The binder covers a mostly β-strand surface of glucose-6-phosphate 1-epimerase from a flowering plant (Mesangiospermae), where aromatic and aliphatic side chains mix with polar and charged ones. The binder is a 118-residue nanobody, and the target sequence may be just one domain of the enzyme. All structures and effects here are predictions from a structural model, plausible but untested by experiment.

Target: MTYRFEFRLRVALGPKGDLFLTSRIRNTNTDGKPFSFTFAYHTYFSVSDISEVRIEGLETMDYFDNLKGKERFTEQGDALVFESEIDKVYLDTPPKIAIIDHEKKRTFVLRKDGLPDAVVWNPWERRSKTILDFGDEEYKHMLCVEPAAVEKPITLKPGEEWKGRLELSAVPSSYYSGQLDPDKVLHG

Starting nanobody: QVQLVESGGGMVQPGGSLRLSCAASGWQFRTFAMSWVRRAPGKGPEWVSTISEYIETTNYADSVKGRFTISRDNAKNTLYLQMNSLKPEDTALYYCAALGGVDYPEHWGQGTQVTVSS

Here is the predicted structure of the unmutated complex.
């Protein structure tokens, strides 16, 4: 099977150090055939101590749990906390997800568009020892929260285009719920 | 980058079974959708099966549906193809591929030969 496509990635750094990623994929087939694909940004976050990290914005969302036979569950907690290996695919999430690093009092704010899903992964101690090229203790200082379109593949007819967008910010934890502080806008 | 090495090919009689493996280097294996593609003598490449990243949704070519099973083990960085009820027309060089954006094959292995004959 052969398909023709155009892929464009734009990377931009905002005035406050925010990172913006925009991906565009267009079907350039001339033979009238559509194609489908999945997409994910493999975003790897450096954290101070994974056991002191909390994720907010995934409450009440359904997810597939890759550690439990890929069965579908609903998130019951108000936040995701880390006590063991996690390999979950959250489905149709809100566009904003916060990764709260309590030890550093810092929050990473992830905003996504065109990417309905989010993968959350930390290999923890046992899995880390089985992974080539991965230090046995590195799991303590890393977390993957990966904006994705993986449950429902994207289908493009000839000439159609998909756009995926990711914005990453790092803010003091006391301000994460008020991303657009009116005082900051007025005085900035 | 990702390096891919296929194994498990060989000679088998019609009706037999083989299990192909594709060993991947690098911890990023979990982020790739993976495919098997085969090339029969005198023919171009033919897609056999794909398993997606994360969700692990499987898809098969009609010619192998019900006989072949694709699977992956992310802890071992390994892709598998279980081939049952093999037929002479399954004779081919079998490649694994790691798929990037738009499920485009970004990395290929060297292939492993499967020969089905009496």
């Amino acid at each position: 099977m052969t398909y023709r496509f155009e892929f464009r990635l734009r990377v931009a750094l905002g005035p406050k150090g925010d990172l913006f990623l925009t991906s565009r994929i267009r079907n350039t087939n001339t033979d009238g055939k559509p194609f489908s694909f999945t997409f994910a940004y493999h975003t790897y976050f450096s954290v101070s101590d994974i056991s002191e990290v909390r994720i907010e914005g995934l409450e009440t969302m359904d997810y597939f749990d890759n550690l439990k036979g890929k069965e579908r569950f609903t998130e019951q907690g108000d936040a995701l906390v880390f006590e063991s290996e996690i390999d979950k695919v959250y489905l149709d999430t809100p566009p904003k997800i916060a990764i709260i690093d309590h030890e550093k009092k810092r929050t990473f704010v992830l905003r996504k568009d065109g990417l309905p899903d989010a993968v959350v992964w930390n290999p923890w101690e046992r899995r880390s020892k089985t992974i080539l090229d991965f230090g046995d203790e590195e799991y303590k200082h890393m977390l993957c929260v990966e904006p994705a379109a993986v449950e429902k593949p994207i289908t493009l007819k000839p000439g159609e285009e998909w756009k995926g967008r990711l914005e990453l910010s790092a803010v003091p934890s006391s301000y994460y719920s008020g991303q657009l502080d009116p005082d900051k806008v007025l005085h900035g | 980058q990702v390096q891919l090495v296929e194994s498990g090919g060989g000679m088998v009689q019609p009706g037999g079974s083989l299990r192909l493996s594709c060993a991947a280097s690098g911890w990023q294996f979990r982020t790739f959708a993976m495919s098997w593609v085969r090339r029969a003598p005198g023919k171009g490449p033919e897609w056999v099966s794909t398993i997606s990243e994360y969700i692990e949704t499987t898809n098969y070519a009609d010619s192998v549906k019900g006989r072949f099973t694709i699977s992956r083990d992310n802890a071992k960085n390994t892709l598998y193809l279980q081939m049952n009820s093999l037929k002479p027309e399954d004779t081919a060089l079998y490649y694994c591929a790691a798929l990037g954006g738009v499920d485009y094959p970004e990395h290929w292995g060297q292939g492993t030969q499967v020969t089905v004959s009496s």

Numbering runs sequentially along each chain and follows no antibody scheme. At the start, the binder's CDR1 lies against target H42, Y44 and W121, largely through W27. CDR2 covers target F64, V89 and V150, with binder E56 forming a salt bridge to target K70, and CDR3 reaches target F5, I25 and F37. Each round makes one edit to the running best, which is initially this starting design.

Round 1 is R30Y in CDR1. Engineered into the running best, it is predicted to loosen binding. Binder R30 rests against target W121 and forms a salt bridge with target E146. Tyrosine could in principle lie against a tryptophan, but it has no positive charge to offer the glutamate. The model cannot place the variant reliably, so blaming the lost charge is an inference.

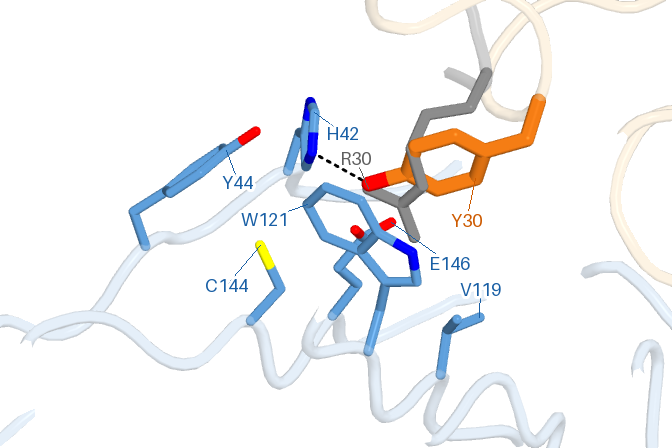
R30Y near target H42, W121 and E146, with the old side chain in gray, the new one in orange and target residues in blue. Dashes in these pictures mark polar contacts in a single prediction; only those that persist from model to model count as bonds in the text.

Round 2 puts I55A into CDR2, and predicted affinity decreases relative to the running best. Binder I55 sits against a hydrophobic cluster of target F64, V89 and V150. No dependable arrangement emerges for the alanine variant, but a lone methyl group would presumably leave much of that cluster uncovered.

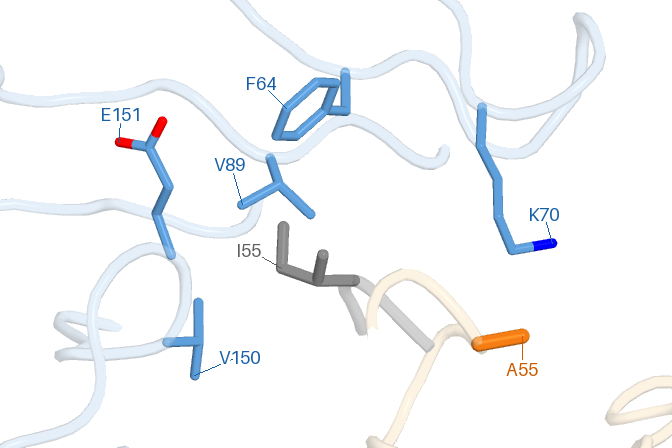
I55A laid onto the earlier design's pose, beside target F64, V89 and V150.

Round 3 is Y54F, also in CDR2. Against the running best, this variant loses on predicted affinity. Binder Y54 touches target V89, V119 and V150, hydrogen bonds to target E146, and makes a backbone hydrogen bond with target N66. Phenylalanine removes only the hydroxyl, which suggests that the bond to E146 matters, although the variant's own contacts are uncertain.

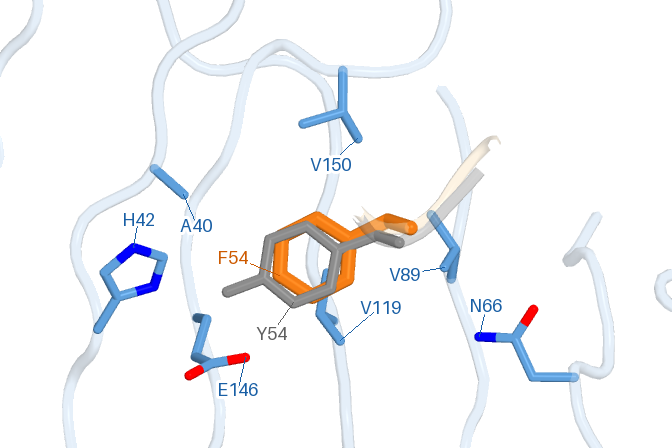
Y54F among target N66, V89, V119, E146 and V150.

In round 4, V102F in CDR3 probably impairs binding, going by the model. Binder V102 nestles against target F5, I25 and F37 and has a backbone hydrogen bond with target Y3. Phenylalanine keeps the hydrophobic character, yet the variant finds no convincing fit. The ring may be too large for the space.

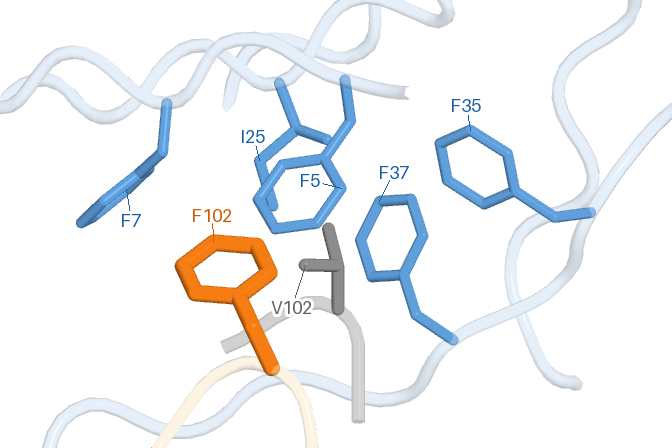
V102F with target F5, F7, I25, F35 and F37.

Round 5 builds R30S into the running best, and modelled binding loosens. Serine is too short to lie along target W121 as arginine does, and it cannot form a salt bridge with target E146. The new geometry is unresolved, but a large and a small neutral residue have now both lost here, consistent with a need for arginine's charge and reach.

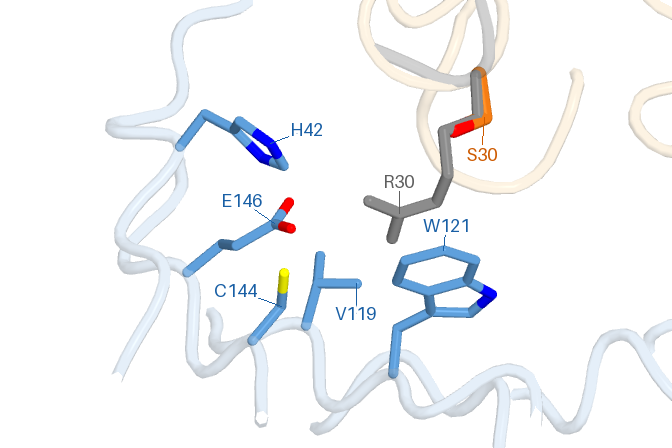
R30S superimposed on the earlier design's pose, near target H42, W121 and E146.

Round 6 places I55N on the binder, and computed affinity falls below that of the running best. Asparagine is close to isoleucine in size, but would bring a polar amide up to target F64, V89 and V150. Burying an amide without hydrogen-bond partners is costly. That is a likely explanation, though there is no trustworthy structure to check it against.

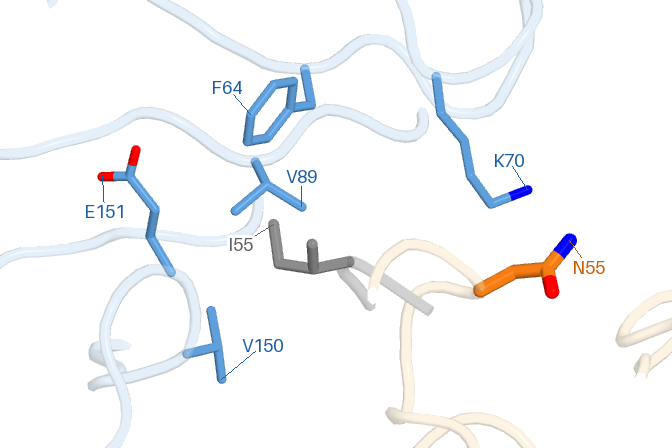
I55N laid onto the earlier design's pose, with target F64, V89, V150 and E151.

Round 7 is E53Y in CDR2, which loses to the running best on predicted affinity. Binder E53 hydrogen bonds to target T38 and leans on target V150. A bulky ring may disrupt that bond or crowd its neighbors, and the model does not position the variant well enough to say which.

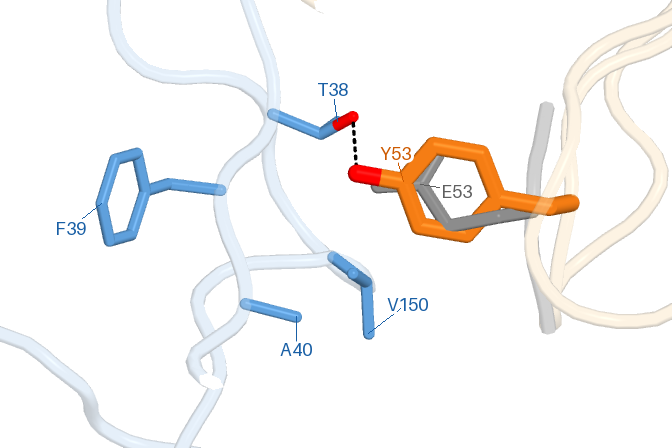
E53Y beside target T38, F39, A40 and V150.

In round 8, G101I in CDR3 is expected to improve binding. Binder G101 makes no consistent contact with the target, whereas isoleucine reaches the rings of target F5 and F7. The gain probably comes from covering hydrophobic surface that glycine leaves unused, and a branched residue may also stiffen the loop. G101I is carried forward.

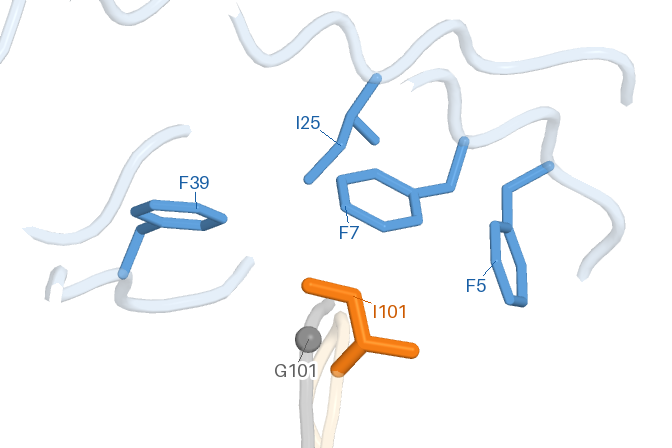
G101I with target F5, F7, I25 and F39.

Round 9 introduces D103N into CDR3 of the new running best, and predicted binding tightens. Binder D103 only grazes target Y3, S36, F37 and T38, and asparagine just brushes S36 and F37, so the contacts do not explain the gain. Possibly a neutral amide is easier to accommodate than a carboxylate beside a hydrophobic patch. The running best now carries G101I and D103N.

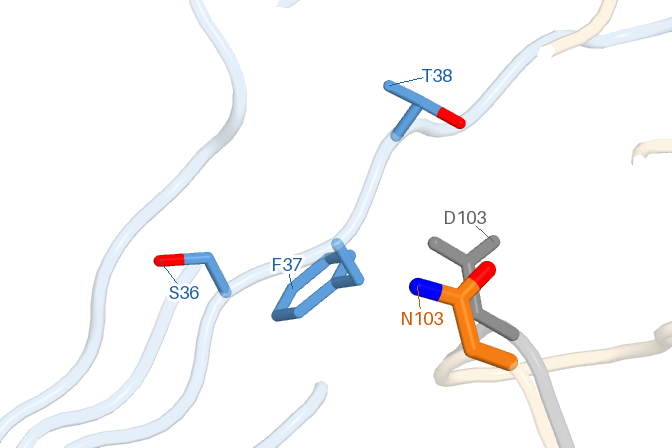
D103N next to target S36, F37 and T38.

Round 10 is I55R, and predicted affinity drops far below that of the running best. Here binder I55 contacts target F64, V89, V150 and E151. Arginine might look like a partner for E151, but the model finds no settled binding mode. Pushing a long, charged side chain into the hydrophobic cluster likely costs more than any salt bridge could repay.

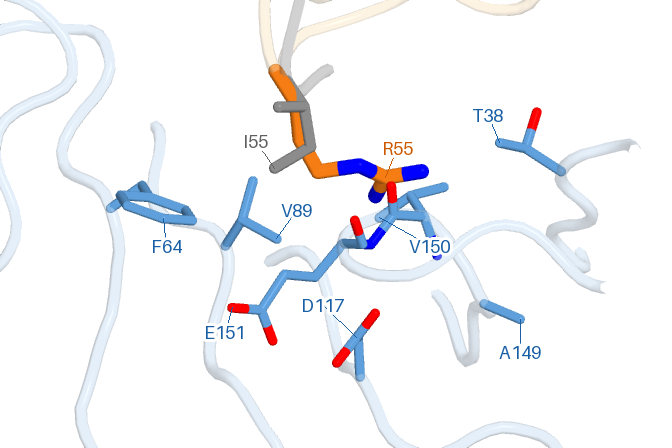
I55R overlaid on the earlier design's pose, among target F64, V89, V150 and E151.

Round 11 is Y54K. Against the running best, it loses heavily on computed affinity. Binder Y54 lays its ring against target V119 and V150 while bonding to target E146. Lysine could in theory pair with that glutamate, but no reliable complex appears. A flexible, charged chain seems a poor substitute for a rigid ring that holds a hydroxyl in place.

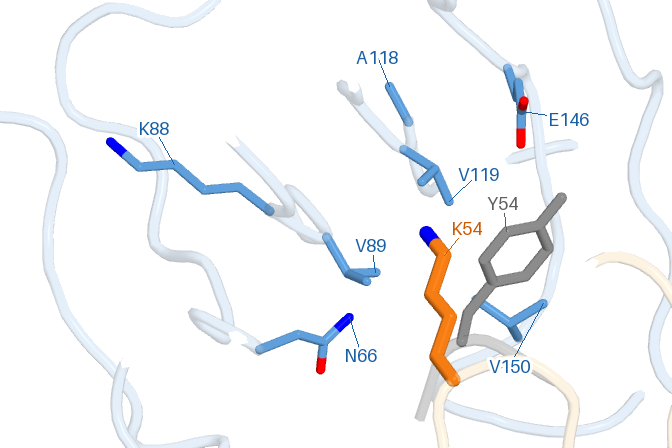
Y54K laid onto the earlier design's pose, near target N66, V119, E146 and V150.

In round 12, Y54L is predicted to impair binding severely. Leucine is hydrophobic enough for target V119 and V150, but lacks both the flat ring and the hydroxyl that reaches target E146. Its placement is uncertain, though the result suggests that hydrophobicity alone is not enough at this position.

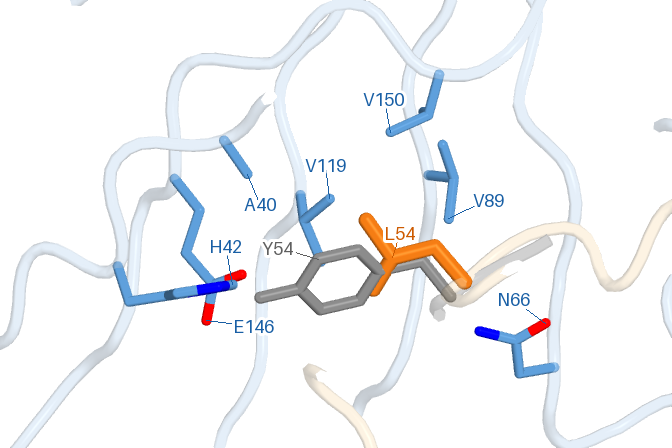
Y54L with target N66, V119, E146 and V150.

Round 13 engineers V102L into the running best, which loosens binding in the model. Binder V102 contacts target F5, I25, F35 and F37, and leucine touches the very same residues, so the contacts give no reason for the loss. Since phenylalanine also loses here, the site may prefer valine's compact, β-branched shape.

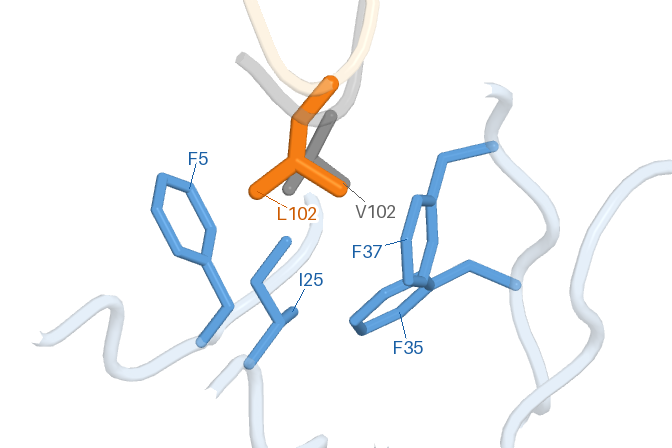
V102L against target F5, I25, F35 and F37.

Round 14 makes the I101F edit, and expected affinity decreases relative to the running best. In this design, binder I101 touches target F5, F7, I25 and F39. Phenylalanine keeps F7 and F39 but gives up F5 and I25. The rigid ring apparently follows this surface less well, a reminder that an aromatic patch does not always favor an aromatic partner.

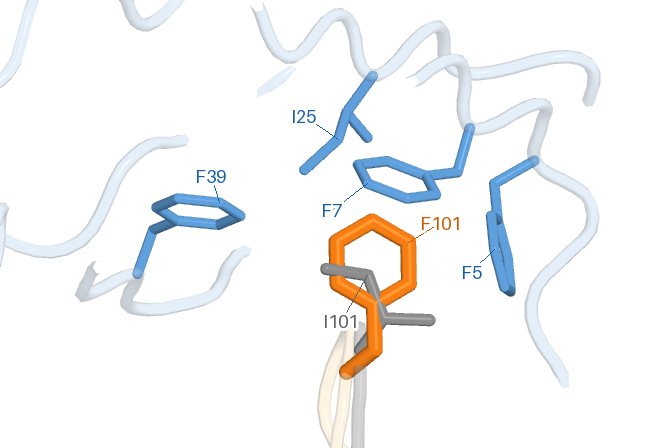
I101F among target F5, F7, I25 and F39.

Round 15 is Y104V in CDR3. Against the running best, this variant wins on predicted affinity. Binder Y104 has no lasting contact with the target, while the smaller valine settles against target F5. That plausibly extends the hydrophobic contact made by binder I101 and V102. Y104V joins G101I and D103N in the running best.

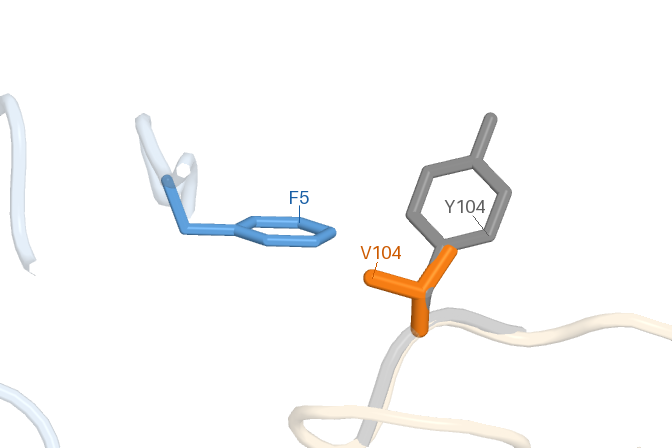
Y104V beside target F5.

In round 16, T31I in CDR1 probably makes no difference to modelled binding. Threonine and isoleucine both rest against target H42, and the larger side chain finds no new partner. Both are β-branched, and the threonine hydroxyl seems dispensable for this contact. The running best keeps T31.

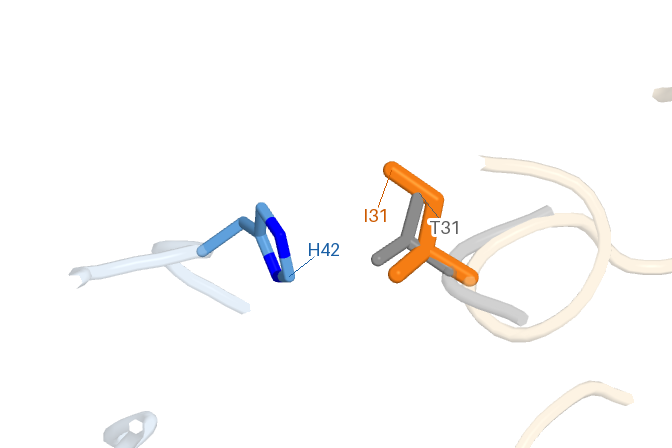
T31I beside target H42.

Round 17 brings Y54R into the running best, and predicted binding loosens greatly. As before, the tyrosine contacts target V119 and V150 and bonds to target N66 and E146, while the arginine variant cannot be placed with any certainty. Together with the lysine result, this suggests that a positive charge near E146 cannot replace tyrosine's fit.

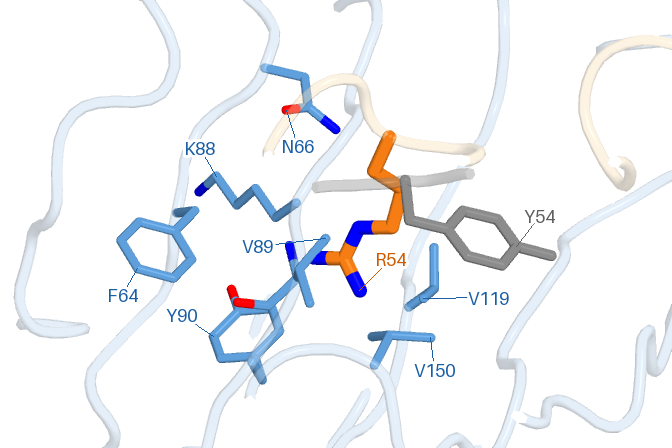
Y54R superimposed on the earlier design's pose, with target N66, V89, V119 and V150.

Round 18 is I55Y, and computed affinity falls far short of the running best. Isoleucine fits against target F64, V89 and V150, whereas the tyrosine variant has no well-defined bound structure. Its ring and hydroxyl may be too bulky and too polar. With alanine, asparagine and arginine also losing, the site appears to select for both size and hydrophobicity.

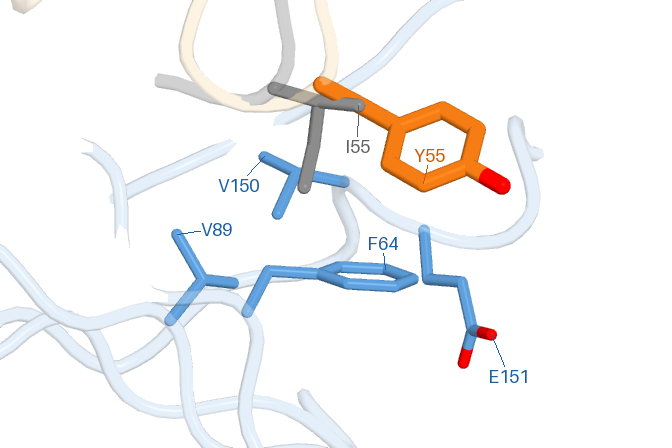
I55Y with target F64, V89, V150 and E151.

The best design overall carries G101I, D103N and Y104V, all in CDR3. It is predicted to bind far better than the start, and its interface is modelled with confidence.

Final nanobody: QVQLVESGGGMVQPGGSLRLSCAASGWQFRTFAMSWVRRAPGKGPEWVSTISEYIETTNYADSVKGRFTISRDNAKNTLYLQMNSLKPEDTALYYCAALGIVNVPEHWGQGTQVTVSS

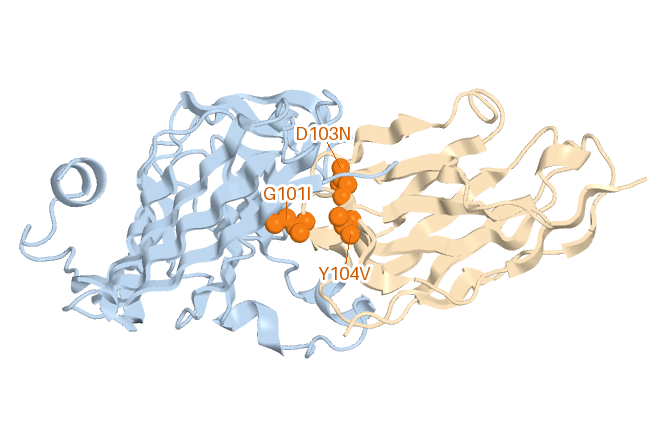
The whole final complex, with the target in pale blue, the binder in pale orange and the side chains from G101I, D103N and Y104V as orange spheres.

For this target, the predictions favor branched aliphatic side chains in CDR3, facing the patch formed by target F5, F7, I25, F35 and F37. That means isoleucine at binder 101 and valine at 102 and 104. Aromatic rings do worse at each of these positions, as do glycine at 101 and leucine at 102. At binder 103, they favor asparagine over aspartate, and in the final model it hydrogen bonds to the backbone of target S36.

In the other loops, the predictions favor keeping binder R30 and Y54, which each combine packing with a polar bond to target E146. They also favor binder E53 for its hydrogen bond to target T38, and I55 for its fit against target F64, V89 and V150. Binder W27 and E56 contact the target too, but their importance is untested, and position 31 accepts threonine or isoleucine. The changes to avoid, as modelled, are removing the charge at 30, giving up the ring or hydroxyl at 54, and putting a tiny, polar, charged or bulky side chain at 55.